The target is a DUF2551 domain-containing protein from Methanocella.

Target sequence: MDFVVNEITKRLYEYLATDVHGIRRVVLQAFVKMKSLTADTLHRMLRERGFCITLKQVTAMLGVIHSKLGILHAHKNSYDSRYEYSLKEKYEGIVRKALASI

Starting binder sequence: MEEEIEEWLIELREEFEEFFSQFDNFLYQMAFDGGFSDEIIEKLFQLVGKFREKFDELMEELEEL

The predicted pose of the binder on its target:
């Protein structure tokens, strides 16, 4: 019985279904392609693609993905470092499948 | 049999999913209000994220019973 997998799949599709500006799709695609991201790195990537978004908004977005979807690991390498986020390997396939279905 | 446990687990998960949604919305509003620093918002989201991780681990263990 895969309650957690089914719930994560449901939340992921709902998260992408409300993606009016395409930013959520770009963020998840970045996680599929990158081993880890910080808020600063993701913010730079999003700004380069023309999204008008602040670092605080990116930080909140990463927090929501981490807490709401439950698909990320978050880790600090040192006391002063920012959190590094990476996609949990067991959910990578589900994320790829969801991105392909858009 | 296991039907009663499955229903209870579904209801429990639905309540916690609502909690996670409400908490995330609150923290998102705090981020936009500008009342907290980016570092504080990140730490608060990390707390909720750690709770989510533990909750999902527990649910996986219960599903294997």
């Amino acid at each position: 019985m895969d309650f957690v997998v089914n719930e994560i799949t449901k939340r992921l599709y709902e998260y992408l279904a409300t993606d009016v500006h395409g930013i959520r799709r770009v963020v998840l695609q970045a996680f599929v392609k990158m081993k880890s991201l910080t808020a600063d790195t993701l913010h730079r990537m999003l700004r380069e693609r023309g999204f008008c978004i602040t670092l605080k908004q990116v930080t909140a977005m990463l927090g929501v993905i981490h807490s709401k979807l439950g698909i990320l690991h978050a880790h600090k390498n040192s006391y002063d470092s920012r959190y590094e986020y990476s996609l949990k390997e067991k959910y990578e396939g589900i994320v790829r499948k969801a991105l392909a279905s858009i | 049999m296991e039907e009663e446990i499955e229903e209870w687990l579904i209801e429990l998960r639905e309540e916690f999913e609502e909690f996670f949604s409400q908490f995330d919305n609150f923290l998102y509003q705090m981020a936009f209000d500008g009342g907290f620093s980016d570092e504080i918002i990140e730490k608060l989201f990390q707390l909720v994220g750690k709770f989510r991780e533990k909750f999902d681990e527990l649910m996986e263990e219960l599903e294997e019973l």

Every structure and binding effect described here was computed, and none was measured.

## Step 1

Leu9Ala, Phe45Tyr and Glu63Tyr probably left the binder holding the target about as tightly, by prediction. They trimmed a side chain in its first helix and placed two tyrosines in its second. Neither version docked convincingly, and the starting design remained the incumbent.

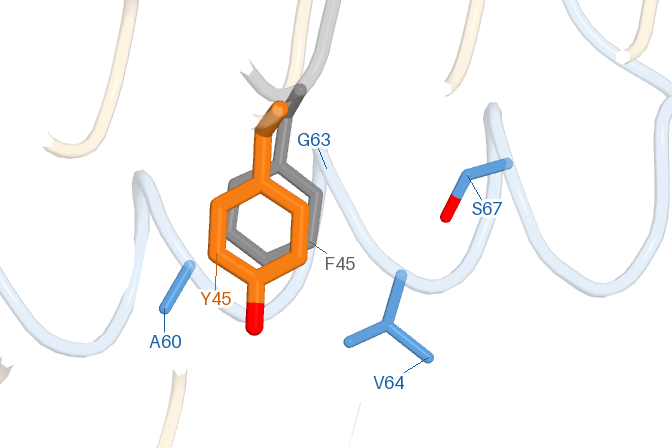
Phe45Tyr beside target Ala60, Gly63, Val64 and Ser67, with the old side chain gray, the new one orange and target residues blue. These views use one predicted model apiece and draw its polar contacts as dashes; the discussion ignores those that don't recur across predictions.

## Step 2

With Phe45Leu and Asp56Ala engineered into the binder, the target was predicted to find it a looser partner. The second helix lost an aromatic ring and a negative charge, but without a reliable pose neither loss could be tied to a contact.

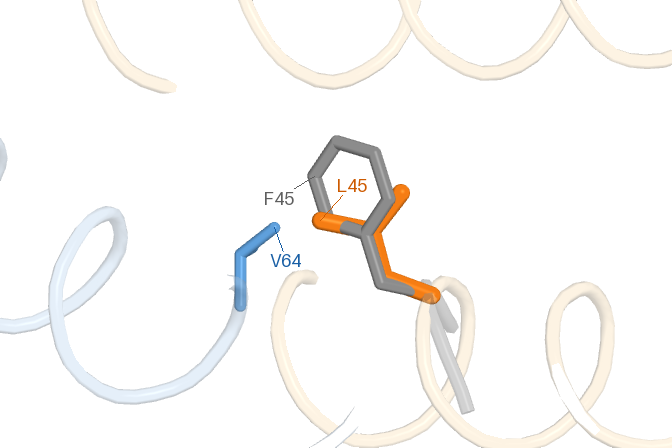
Phe45Leu near target Val64, with the old binder superimposed on the new pose.

## Step 3

Engineered into the incumbent, Tyr28Trp, Glu42Arg and Phe45Arg loosened predicted binding. They enlarged a ring in the first helix and put two positive charges in the second. The binder's placement stayed uncertain, leaving the cause open.

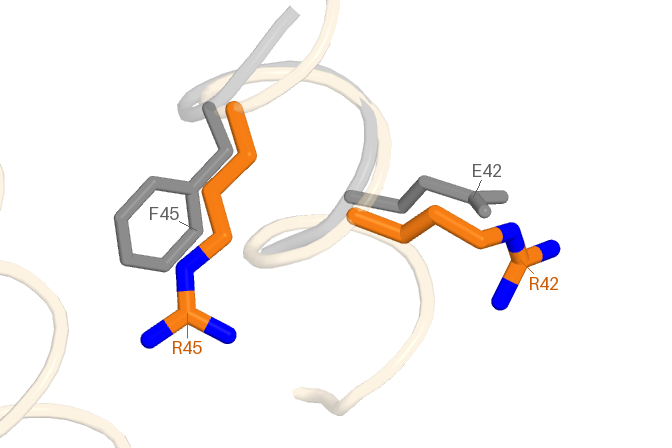
Glu42Arg and Phe45Arg, with the old binder superimposed on the new pose and no target residue near enough to draw.

## Step 4

Carrying Leu9Ala and Arg52Ser, the binder formed a weaker modelled interaction than the incumbent. Each helix had a side chain shortened. Leu9Ala had been tolerated in step 1, which cast suspicion on losing the arginine, though no dependable contacts supported this.

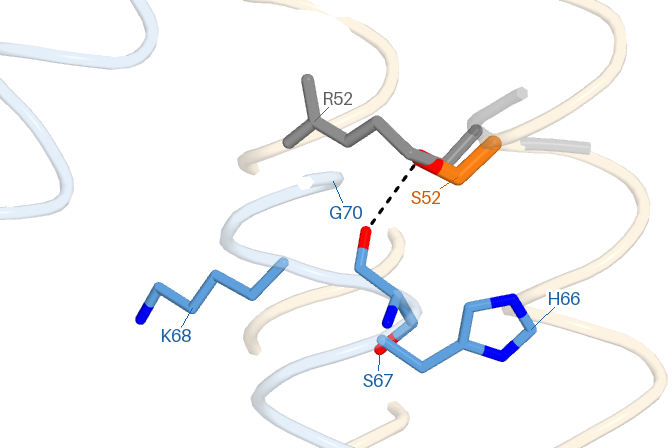
Arg52Ser beside target His66, Ser67, Lys68 and Gly70.

## Step 5

Following Phe32Met, Glu39Ser and Glu63Asp, the complex showed essentially unchanged predicted binding. A first-helix ring became a flexible chain, while the second helix lost one acid and had another shortened. The pose remained unresolved, and the incumbent stayed.

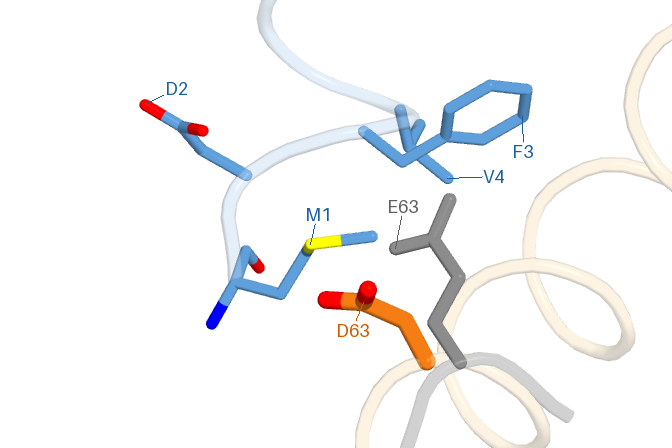
Glu63Asp beside target Met1, Asp2, Phe3 and Val4.

## Step 6

Ile10Phe, Glu17Pro and Ala31Gly were expected to leave the binder attached less tightly. All three lay in the first helix. Proline and glycine both tend to destabilize helices, a plausible cause, although there was no trustworthy complex to check.

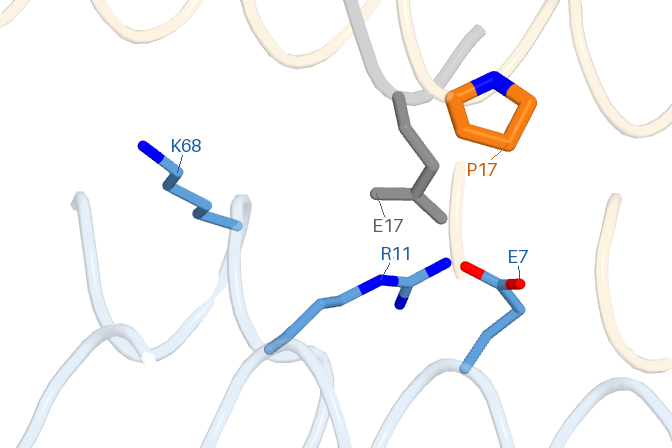
Glu17Pro beside target Glu7, Arg11 and Lys68.

## Step 7

Given Asp38Glu, Arg52Val and Glu63Asp, the binder was computed to be a looser partner for the target. Two second-helix acids changed length, and Arg52 was again replaced in a weaker design. With docking still uncertain, no single mutation could be blamed.

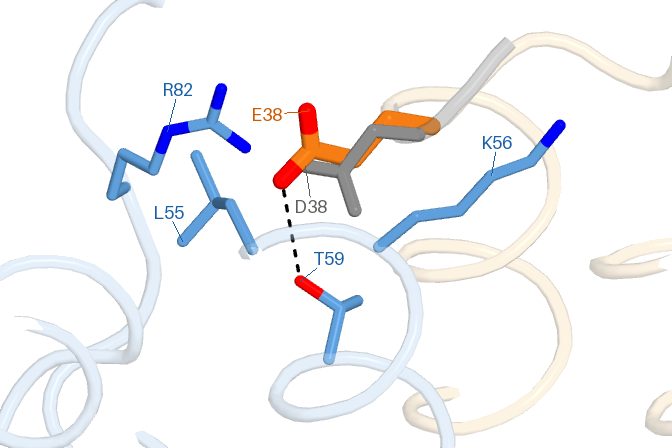
Asp38Glu beside target Leu55, Lys56, Thr59 and Arg82.

## Step 8

Introduced into the incumbent, Leu9Trp and Glu63Gln roughly preserved predicted binding. Adding bulk to the first helix and neutralizing an acid near the end of the second produced no credible pose, and neither was kept.

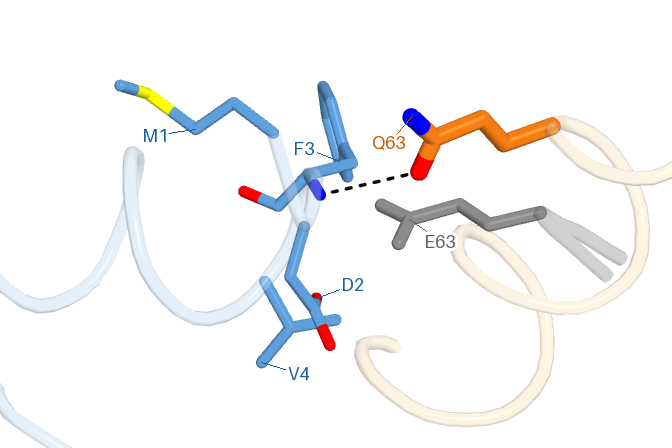
Glu63Gln beside target Met1, Asp2, Phe3 and Val4.

## Step 9

With Phe20Gln and Phe45Leu, the binder's computed interaction was weaker than the incumbent's. Each helix gave up an aromatic ring. Phe45Leu had also featured in the decline at step 2, but was never tested alone, and no reliable contacts explained either result.

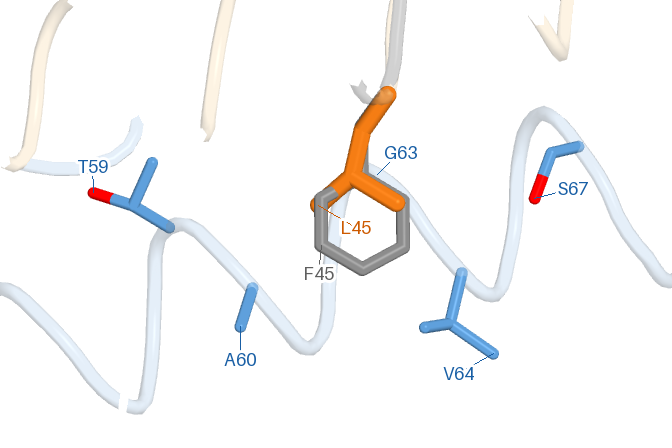
Phe45Leu beside target Thr59, Ala60, Gly63, Val64 and Ser67.

## Step 10

After Ala31Gln, Asp38Val and Glu63Phe, the modelled complex showed impaired binding. The first helix gained a longer polar side chain, and the second traded two acids for hydrophobic residues. The docking was too doubtful to say which mattered.

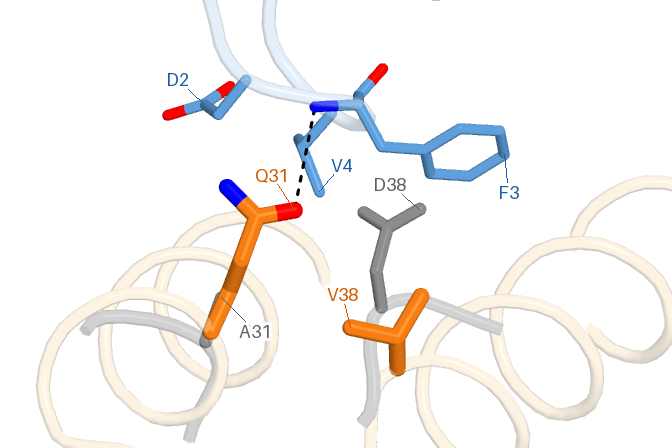
Ala31Gln and Asp38Val with target Asp2, Phe3 and Val4, the old binder superimposed on the new pose.

## Step 11

Phe20Tyr, Phe45Asp and Arg52Thr probably left the binder less tightly bound, according to the prediction. The first helix gained a hydroxyl, while the second swapped a ring for an acid and lost its arginine. Again no pose was dependable, and the starting design remained the incumbent.

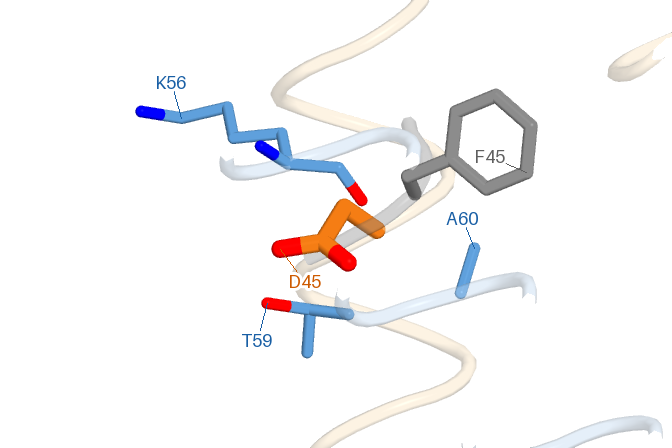
Phe45Asp near target Lys56, Thr59 and Ala60, with the old binder superimposed on the new pose.

## Step 12

Once Phe20Ile and Gln46Val were built in, the target was predicted to find the binder a far tighter partner. Where there had been no settled pose, Ile20 in the first helix now rested against target Ser67, and Val46 in the second packed against target Ala74, Tyr83 and Tyr85.

A compact hydrophobic side chain plausibly suited that alanine and tyrosine patch better than a long polar glutamine. Isoleucine may likewise have fitted beside the target's helix more easily than a ring. The two mutations shared the credit, and both entered the new incumbent.

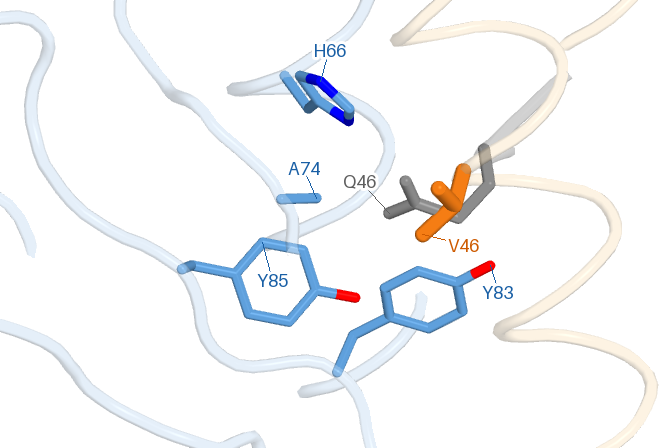
Gln46Val beside target His66, Ala74, Tyr83 and Tyr85.

## Step 13

Engineered into that incumbent, Asp38Asn and Glu53Trp greatly loosened predicted binding. In the second helix, Asn38 kept the aspartate's hydrogen bond to target Thr59 but lost its salt bridge to Arg82. Glu53 had hydrogen-bonded to target His66 and His73 and paired with Lys88, whereas Trp53 merely lay against His73.

Binder Glu42 also lost its links to target Arg82 and the Tyr83 backbone, and binder Glu63 its bond to the target's Val4 backbone. Removing two acids that faced basic residues likely unsettled the wider polar network. Both mutations were dropped.

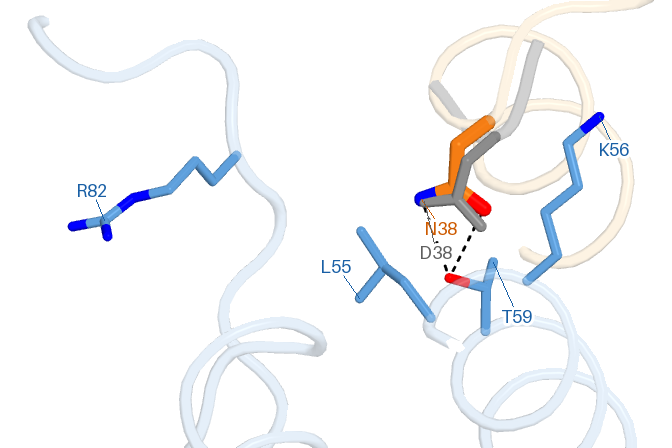
Asp38Asn beside target Leu55, Lys56, Thr59 and Arg82.

## Step 14

Carrying Arg13Thr, Phe32Met and Met59Ile, the binder formed a stronger predicted interaction than the incumbent. In the first helix, Thr13 retained the arginine's contact with target Phe3, and Met32 retained the phenylalanine's with target Lys56 and Gln57. In the second, Met59 had only grazed target Val4, but Ile59 packed against both Phe3 and Val4.

Binder Ile10 also reached Phe3, suggesting a snugger hydrophobic cluster around the target's N-terminus. Binder Asp24 replaced Tyr28 against target Val64, and binder Asp38 gained contact with target Lys56 as Ala31 lost it. No mutation was isolated, and all three were carried forward.

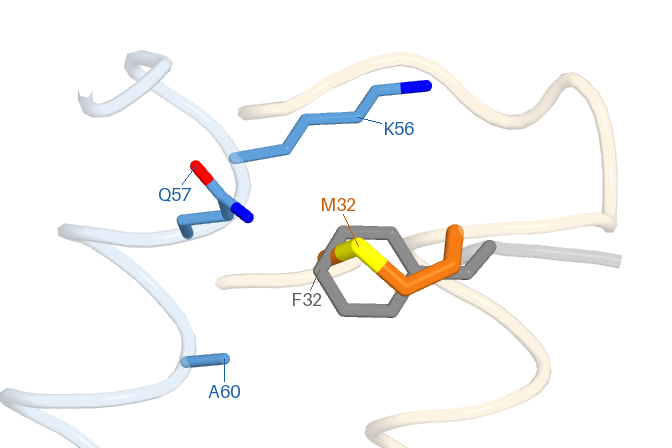
Phe32Met beside target Lys56, Gln57 and Ala60.

## Step 15

Following Glu53Asp and Glu60Asp, computed binding was about unchanged. Both shortened second-helix acids. Asp53 packed less against target Lys88 but kept the salt bridge to it and the hydrogen bond to target His66. Asp60 lost the glutamate's contacts with target Val4 and Lys90 and sat near the like-charged target Asp2.

New contacts, from binder Glu6 to target Phe3 and from the binder's Gly49 backbone to target His66, may have compensated. The incumbent stood.

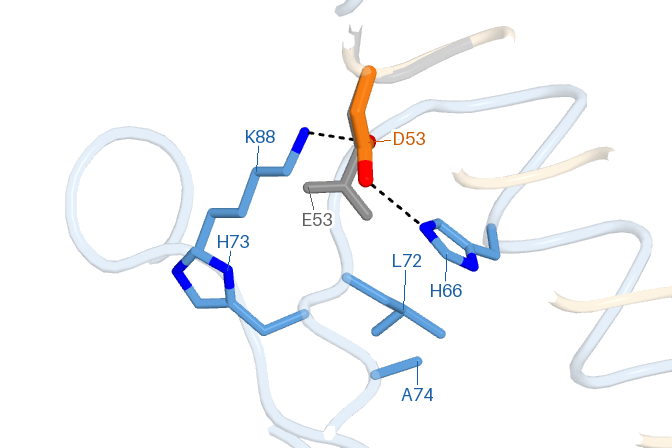
Glu53Asp beside target His66, Leu72, His73, Ala74 and Lys88.

## Step 16

Glu17Tyr, Gly49Phe and Glu60Val were predicted to leave the binder far less tightly bound. In the first helix, Tyr17 touched target Glu7 and Arg11 and made a backbone hydrogen bond with the latter, but gave up the salt bridge to it. In the second, Phe49 pressed on target His66 and Ser67, which glycine had only skimmed. Val60 lost the bridge to target Lys90 and scarcely reached Val4.

Despite some new contacts, binder Thr13, Ile20 and Asp24 lost their packing, so the added ring at 49 may have wedged the partners apart. Losing the Lys90 bridge had been tolerated in step 15, making that an unlikely sole cause. None was kept.

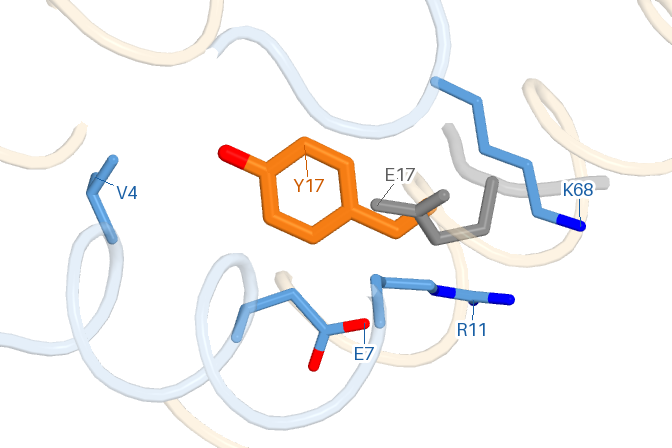
Glu17Tyr beside target Val4, Glu7, Arg11 and Lys68.

## Step 17

With Asp24Asn and Asp56Glu in place, the target was expected to find the binder a looser partner. Asn24 in the first helix still hydrogen-bonded to target Ser67 but no longer packed on Val64. Glu56 in the second kept the aspartate's contact with target Val4 and salt bridge to Arg11.

Binder Ile20 also slipped off target Ser67, while other contacts came and went. These shifts did not clearly explain the decline, and the incumbent was retained.

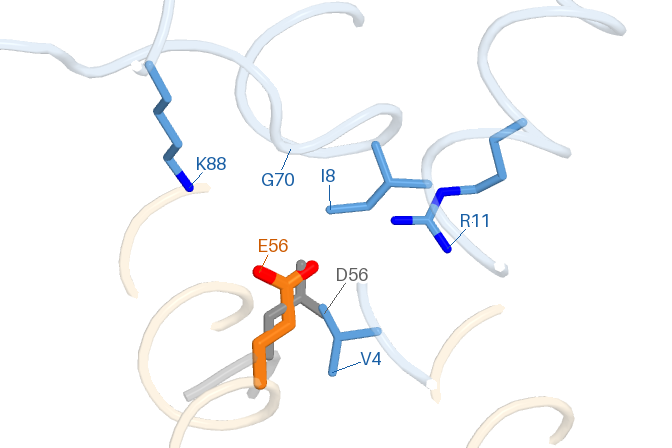
Asp56Glu beside target Val4, Ile8, Arg11, Gly70 and Lys88.

## The resulting design

The best design came from step 14 and carried Arg13Thr, Phe20Ile, Phe32Met, Gln46Val and Met59Ile. It had a confidently modelled interface and far stronger predicted binding than the start.

Final binder sequence: MEEEIEEWLIELTEEFEEFISQFDNFLYQMAMDGGFSDEIIEKLFVLVGKFREKFDELIEELEEL

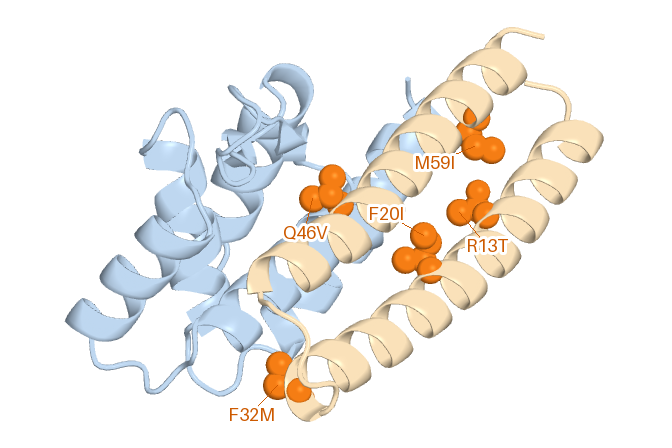
The final complex, with the target pale blue, the binder pale orange and side chains that differ from the start as orange spheres.

## What the target wants

The predictions favored compact hydrophobic side chains at three sites: binder Val46 against target Ala74, Tyr83 and Tyr85; binder Ile20 against target Ser67; and binder Ile59, with Leu9, Ile10 and Thr13, around target Phe3. Binder Tyr28, Met32 and Phe45 covered the target helix from Lys56 to Gly63.

They also favored acids facing the target's basic residues: binder Asp38 and Glu42 at Arg82, Glu17 and Asp56 at Arg11, and glutamate or aspartate at binder position 53 for Lys88 and His66. The bridge from binder Glu60 to target Lys90 appeared dispensable. Binder Asp24 and Arg52 supplied hydrogen bonds around target Ser67.

The changes to avoid, each inferred from combined mutations, were removing the acid at binder position 17, 24, 38 or 53, adding bulk at Gly49, and lengthening Asp56. Replacing Arg52, or giving Phe45 a nonaromatic substitute, also always accompanied weaker predicted binding, though only in designs whose poses were uncertain.